Engineer: What makes this site awkward for a small binder? The target is an LRAT domain-containing protein from Gammaproteobacteria, and the starting binder is a 66-residue minibinder.

Target: MTSLRKFLYQPGDIIKIRYQTFTHYAVVSDCIGDDGFPMVIDNSAARGSVTERTWTEAVAGKSVSLSSMVSNFTKLEVIACARSFIGEVKYSLITFNCESFVRKVLGLKPTSKQVVTSCVIVPTAMYAAYKASGGNKWLTGAAGLIALAATTQAVAD
Starting binder: MKRKPILEQFIIDIGPLEFRVAGIRDENGKIVYLVFHNGKLFRKLNAKSEEDVVKEVAEIVKKELN

The two are predicted to dock like this:
Amino acid sequence: MTSLRKFLYQPGDIIKIRYQTFTHYAVVSDCIGDDGFPMVIDNSAARGSVTERTWTEAVAGKSVSLSSMVSNFTKLEVIACARSFIGEVKYSLITFNCESFVRKVLGLKPTSKQVVTSCVIVPTAMYAAYKASGGNKWLTGAAGLIALAATTQAVAD
Amino acid sequence: MKRKPILEQFIIDIGPLEFRVAGIRDENGKIVYLVFHNGKLFRKLNAKSEEDVVKEVAEIVKKELN
Repeated sequence: MTSLRKFLYQPGDIIKIRYQTFTHYAVVSDCIGDDGFPMVIDNSAARGSVTERTWTEAVAGKSVSLSSMVSNFTKLEVIACARSFIGEVKYSLITFNCESFVRKVLGLKPTSKQVVTSCVIVPTAMYAAYKASGGNKWLTGAAGLIALAATTQAVAD
Repeated sequence: MKRKPILEQFIIDIGPLEFRVAGIRDENGKIVYLVFHNGKLFRKLNAKSEEDVVKEVAEIVKKELN
């Protein structure tokens, strides 16, 4: 009559959402949505950028499963990293799509150019802006976004 | 706006009825359980445990949904 069961998808998990012709990837958030499911953080063509949106909107009645992608980061770090991209970077089918977003958030190895961009160029630009501006977080963030956008386009070429 | 970080999640099945539960901390730091049914918030409960949430939901269902 009455039973209790676990919800399979935990904060920081990567989920796969099966569309008719492709698979969409998303990060399970640590916040509950108004629909009673966790929010998701994903990079989608529908929103044009990385957003945190409701499970119901993202899943849209489609099949969901856990991704087999193995993270180099903790679940908490995955969520924090995913959130750092919200509103900052636009969706691109070629240079920054739903799968590449998730792979980056998980710390999975990109191409050699992507590693240099993520581990050297972007942090260097942000540090330089931080020192030059006397710790201004807006200028530091802007420098990081500019460096990422410039090198992401170059890497895709 | 303040986020509602999920402390725990589970699902209560009462016959054909499904209730989704999320434990969160409210504005005052107290643990509350948000109970959802049919994609909408159904109840907020101040239960001490998962078992207490199950009992309270079952009592509500008896009185209001049956």

Analyst: It mixes grease with charge. On the target, Leu4, Phe7, Ile32 and Phe37 offer hydrophobic surface, but Arg5 and Arg83 bring positive charge, and Asp30, Asp34, Asp35 and Glu52 bring negative charge. A binder has to cover the greasy parts without misplacing a charge. Every structure and outcome here is a model's prediction, and no experiment has tested any of them.

Engineer: The starting binder is the first parent. Ile14, on its first strand, rests against the target's Thr2. Is Ile14Val expected to increase the affinity of the binder for the target?

Analyst: No; no real change is expected, so the parent stays. Val14 only grazes the target's Met1 and Thr2. The two side chains are both greasy and differ little in size, which probably explains the small effect.

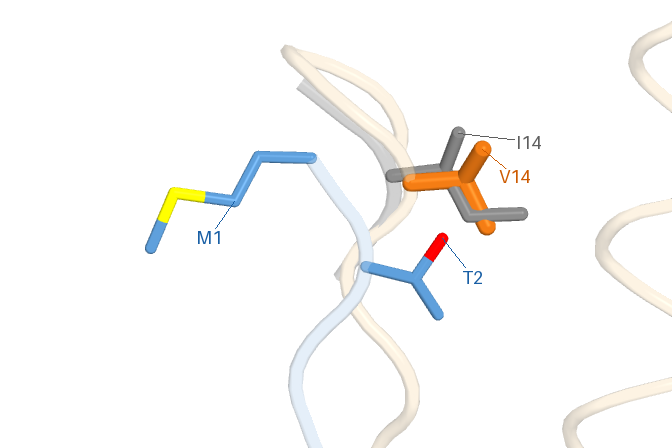
Close-up of Ile14Val with the target's Met1 and Thr2; the old side chain is gray, the new one orange and the target's residues blue. Throughout, dashed lines are the polar contacts of just the one model drawn; the text goes by what most predictions agree on, which may be fewer bonds.

Engineer: Asp13, next door, forms a backbone-to-backbone hydrogen bond with the target's Ser3 and a salt bridge with its Arg5. Is binding enhanced by the Asp13Lys mutant?

Analyst: No, it is predicted to be diminished, and the parent is kept. The model gives no pose it can trust, so Lys13's contacts can't be read. A likely reason is charge: lysine would bring a positive group to the place where aspartate paired with Arg5.

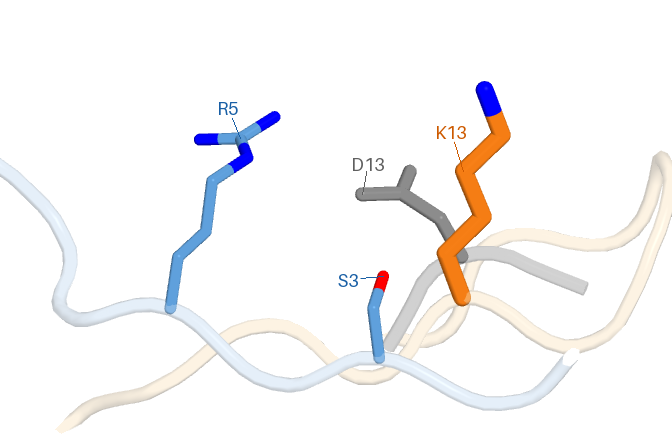
Close-up of Asp13Lys with the target's Ser3 and Arg5.

Engineer: Glu50 is on the binder's helix and only brushes the target's Leu4. Does Glu50Gln raise, lower or preserve binding?

Analyst: It is predicted to preserve it, so the parent is unchanged. Gln50 brushes Leu4 just as lightly. Losing the negative charge seems to matter little here, perhaps because Glu50 has no charged partner on the target.

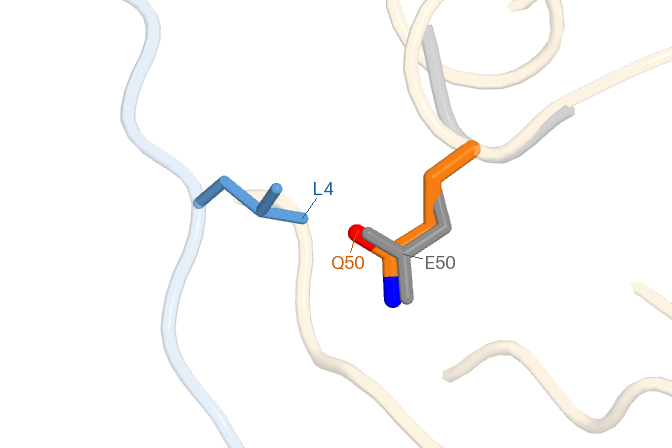
Close-up of Glu50Gln with the target's Leu4.

Engineer: My supervisor wants the same helix checked at Glu56, which has no steady contact with the target. Is the Glu56Met version a better binder than the parent?

Analyst: No, the two are predicted to be on par, and the parent stays. Met56 finds no steady contact either, so the replacement probably lies too far from the interface to matter.

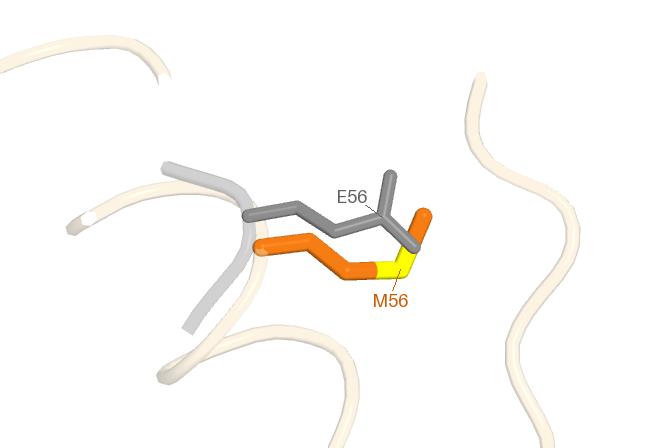
Close-up of Glu56Met, with no target residue close enough to be drawn.

Engineer: Ile6 sits in the loop before the first strand. Its backbone hydrogen-bonds to the backbone of the target's Asp30, and its side chain lies against Asp30, Cys31, Ile32 and Pro38. Is Ile6Trp expected to increase affinity?

Analyst: No; a large decrease is expected, and the parent is retained. No trustworthy pose emerges for Trp6. Tryptophan is much bulkier than isoleucine, and a spot already in contact with four target residues may have no room for it.

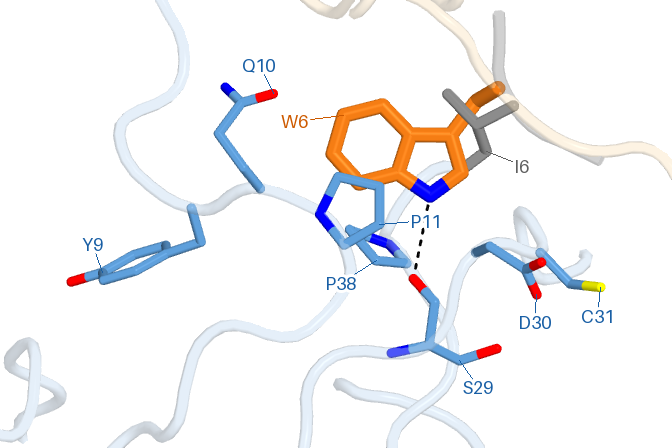
Close-up of Ile6Trp with the target's Tyr9, Gln10, Pro11, Ser29, Asp30, Cys31 and Pro38.

Engineer: On the second strand, Ile24 only skims the target's Ile32. Is binding enhanced by Ile24Thr?

Analyst: Yes, strongly enhanced, according to the prediction. This mutant becomes the new parent. Yet Thr24 has no steady contact with the target, so the contacts don't explain the gain.

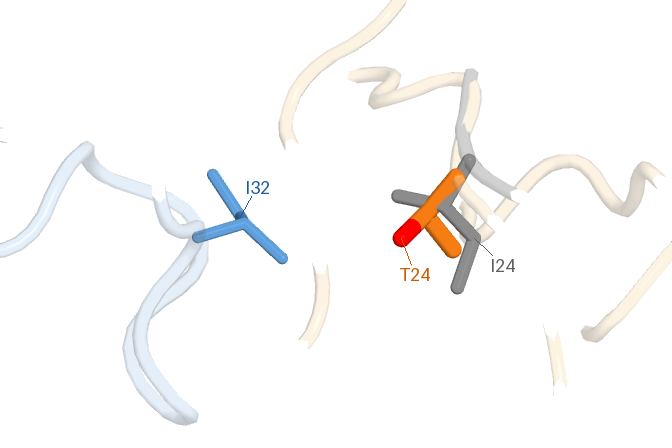
Close-up of Ile24Thr with the target's Ile32.

Engineer: With Thr24 in place, consider Ile12 on the first strand, which lightly touches the target's Thr2, Ser3 and Leu4. Does Ile12Val raise, lower or preserve binding?

Analyst: Binding is predicted to be preserved, and the Thr24 parent stands. Val12 touches the same three residues just as lightly, while the binder's Asp13 gains a hydrogen bond to Ser3. Valine keeps the greasy character of isoleucine, which probably accounts for the tolerance.

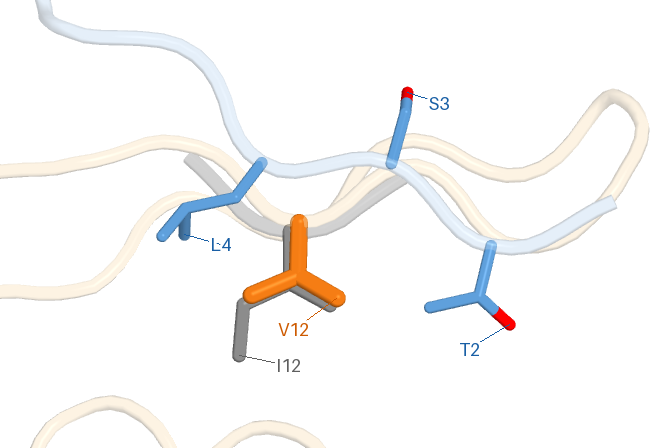
Close-up of Ile12Val with the target's Thr2, Ser3 and Leu4.

Engineer: Pro5 is in the loop beside Ile6 and has only slight contact with the target's Asp30 and Cys31. Is the Pro5Tyr version a better binder than the parent?

Analyst: Yes, it's predicted to be the better binder, by a clear margin, and it becomes the parent. Tyr5 now lies firmly against Asp30 and Cys31. Its larger, aromatic side chain probably covers more of the target than proline could.

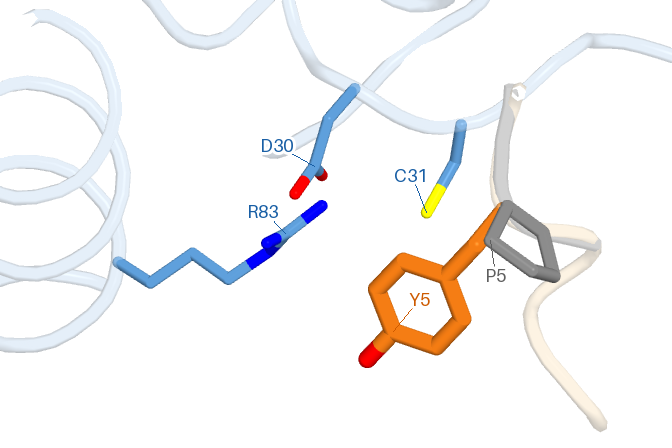
Close-up of Pro5Tyr with the target's Asp30, Cys31 and Arg83.

Engineer: The parent now has both Thr24 and Tyr5, and in it Glu50 sits more closely against the target's Leu4. Is Glu50Gln expected to increase affinity in this setting?

Analyst: No; no change is expected, and the parent holds. Gln50 makes only light contact with Leu4. As before, the charge at this position appears to count for little.

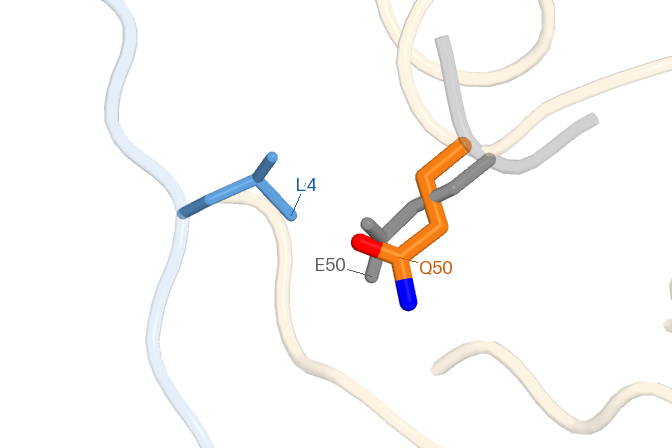
Close-up of Glu50Gln in the newer parent, with the target's Leu4.

Engineer: Val54, one helical turn further on, grazes the target's Thr2 and Leu4. Is binding enhanced by Val54Ala?

Analyst: No, it is predicted to be essentially unaltered, so the parent remains. Ala54 settles against Leu4, as does the binder's Ile12, while Glu50 loses its contact there. These changes around Leu4 may simply offset one another.

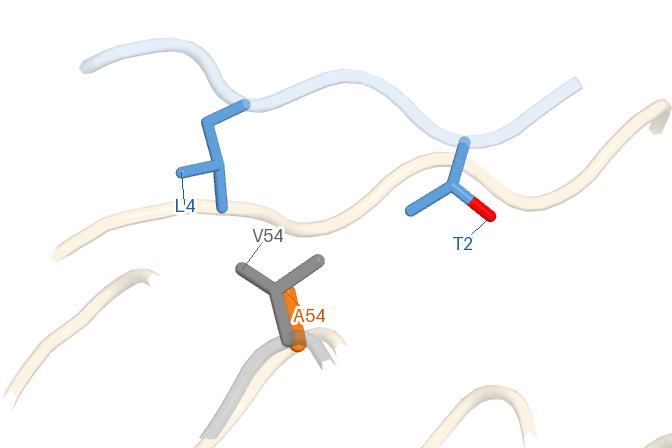
Close-up of Val54Ala, the old binder laid onto the new pose, with the target's Thr2 and Leu4.

Engineer: His37, on the third strand, has no steady target contact. Does His37Arg raise, lower or preserve binding?

Analyst: It is predicted to preserve it, and the parent stays. Arg37 makes no steady contact either, so its added charge probably has nothing on the target to act on.

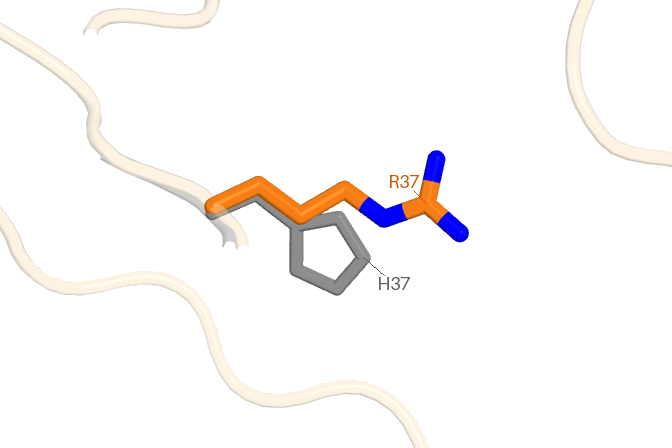
Close-up of His37Arg, the old binder laid onto the new pose, with no target residue close enough to be drawn.

Engineer: Lys2, near the start of the chain, is also without a steady target contact. My supervisor asks whether Lys2Pro gives a better binder than the parent.

Analyst: No, the prediction puts them on par, and the parent is kept. Pro2 makes no steady contact, which suggests that this position lies outside the working interface.

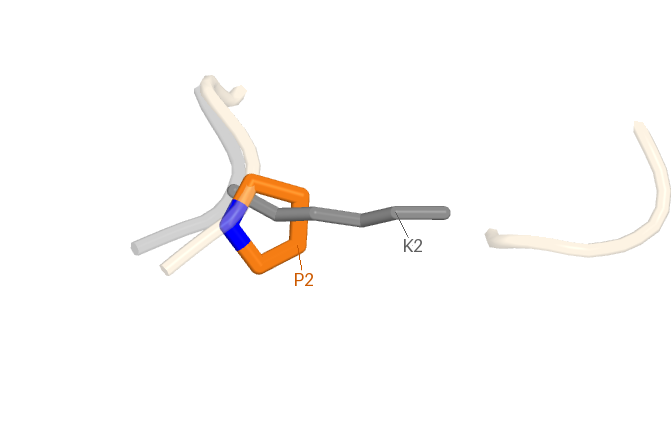
Close-up of Lys2Pro, with no target residue close enough to be drawn.

Engineer: Back to Ile14, which in this parent grazes the target's Met1 and Thr2. Is a much larger residue, Ile14Tyr, expected to increase affinity?

Analyst: No; no change is expected, and the parent stands. Tyr14 touches the same two residues, no more firmly. Elsewhere, the binder's Arg20 loses its hydrogen bond to the backbone of the target's Gly36. Contact at position 14 is light whichever side chain is there, so its size may matter little.

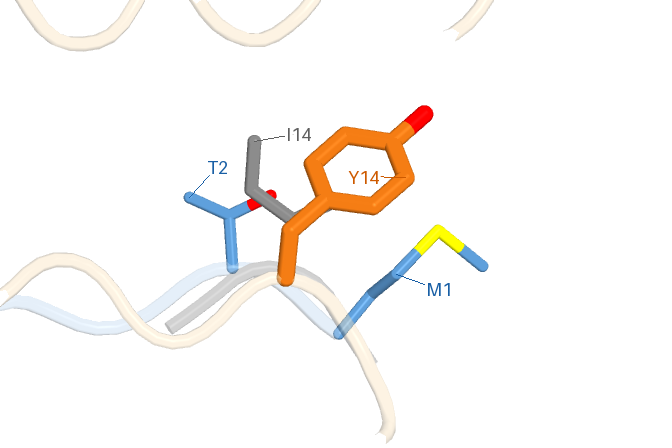
Close-up of Ile14Tyr with the target's Met1 and Thr2.

Engineer: Ile12 also comes up again, still in light contact with the target's Thr2, Ser3 and Leu4. Is binding enhanced by Ile12Gln?

Analyst: No, it is predicted to be greatly diminished, so the parent remains. The model finds no pose it can trust. Valine was tolerated here, so the likely problem is glutamine's polarity in a place that suits a greasy side chain.

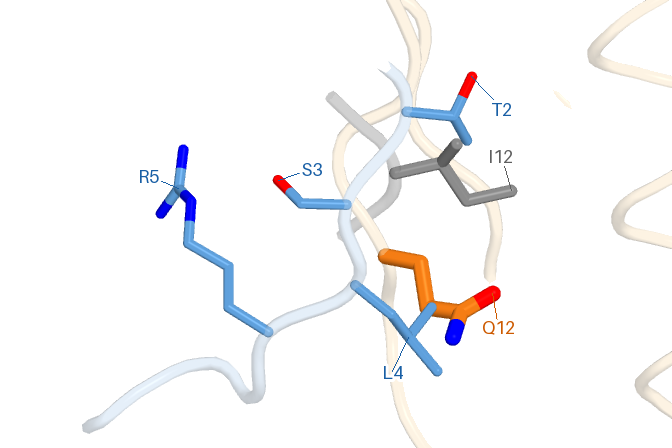
Close-up of Ile12Gln, the mutant laid onto the earlier design's pose, with the target's Thr2, Ser3, Leu4 and Arg5.

Engineer: Arg20, on the second strand, lies against the target's Phe7 and Phe37, and its side chain hydrogen-bonds to the backbone of Gly36. Does Arg20Phe raise, lower or preserve binding?

Analyst: It is predicted to lower it, and the parent is kept. Phe20 still rests against both phenylalanines, but the hydrogen bond to Gly36 is gone. That loss alone may not be the cause, since Ile14Tyr lost the same bond without a predicted penalty. Losing arginine's charge may also contribute.

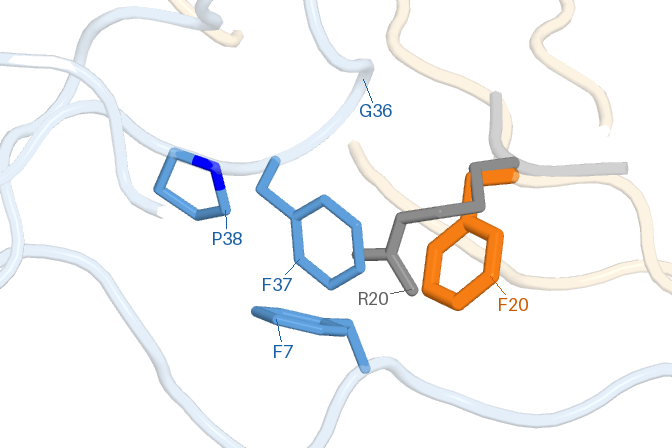
Close-up of Arg20Phe with the target's Phe7, Gly36, Phe37 and Pro38.

Engineer: Ile11, on the first strand, pairs backbone to backbone with the target's Arg5 and lies against Arg5 and Phe7. Is the Ile11Lys version a better binder than the parent?

Analyst: No, it's predicted to be a far poorer binder, and the parent stays. The backbone hydrogen bond survives, but Lys11 sits close to Arg5, which carries the same charge. That repulsion is the likeliest reason. Asp13 gains a hydrogen bond to Ser3, while Glu50 loses its contact with Leu4.

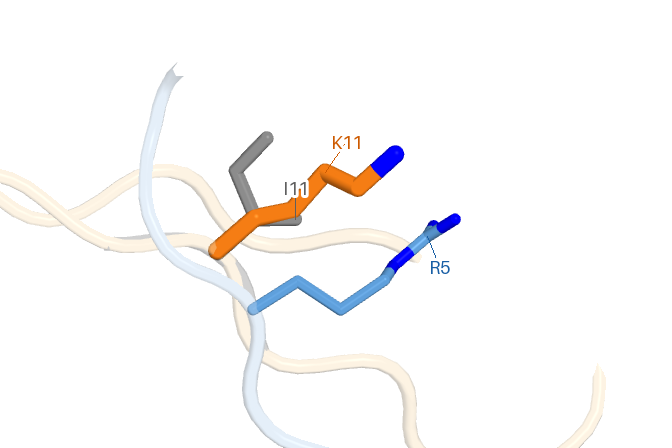
Close-up of Ile11Lys, the old binder laid onto the new pose, with the target's Arg5.

Engineer: Gly15 is in the loop after the first strand, and its backbone hydrogen-bonds to that of the target's Met1. Is Gly15Ile expected to increase affinity?

Analyst: No; a large decrease is expected, and the parent is retained. The whole pose shifts. Ile15 pairs with the backbone of Ser3 and lies against Arg5, and Tyr5 and the binder's Leu7 pick up contacts with Ile32 and Pro11. In exchange, the binder's Arg3 loses its contact with Cys31 and its salt bridge with the target's Glu52. Glycine has no side chain, so isoleucine's bulk may be what forces the shift.

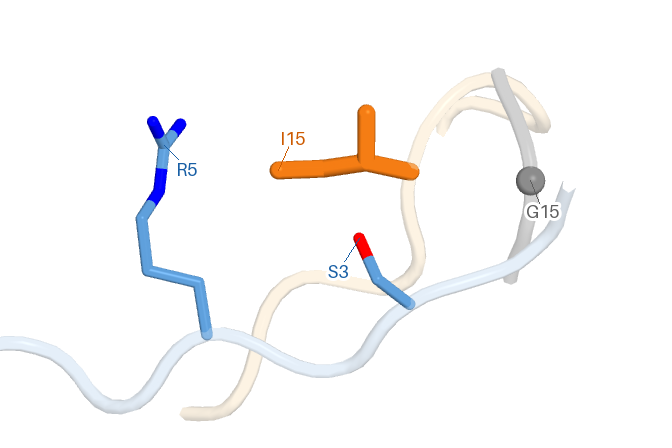
Close-up of Gly15Ile, the old binder laid onto the new pose, with the target's Ser3 and Arg5.

Engineer: Which design is best overall?

Analyst: The parent carrying Ile24Thr and Pro5Tyr. It is predicted to bind far better than the starting binder.

Final binder: MKRKYILEQFIIDIGPLEFRVAGTRDENGKIVYLVFHNGKLFRKLNAKSEEDVVKEVAEIVKKELN

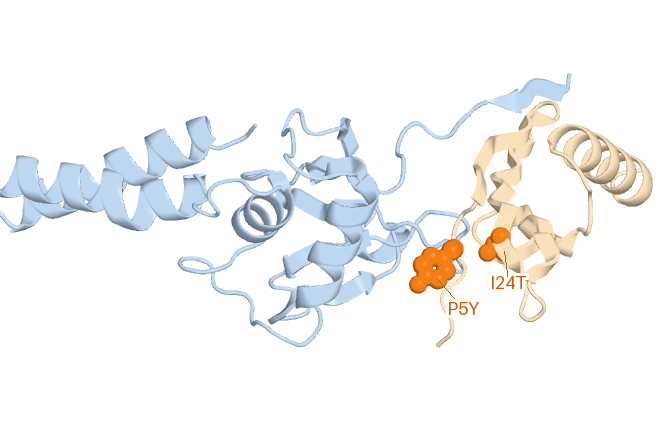
The whole final complex, target pale blue and binder pale orange, with the side chains that differ from the start as orange spheres.

Engineer: What does this target want from a binder?

Analyst: The predictions favor a first strand that pairs with the target's edge and respects Arg5. Position 11 does better greasy than positively charged. Position 12 accepts isoleucine or valine but not glutamine. Position 13 favors aspartate, which can pair with Arg5, over lysine. Position 15 favors glycine, with isoleucine the only alternative tried.

In the loop before that strand, a broad aromatic at position 5 helps cover Asp30 and Cys31, while position 6 favors isoleucine over bulky tryptophan. On the second strand, arginine at position 20 serves better than phenylalanine beside Phe7, Gly36 and Phe37. Threonine at position 24 is strongly favored over isoleucine, for reasons the contacts leave open.

Positions 2, 14, 37, 50, 54 and 56 tolerated every replacement tried, so they offer little leverage so far. The things to avoid are positive charge beside Arg5, a polar side chain at position 12, and added bulk at positions 6 and 15.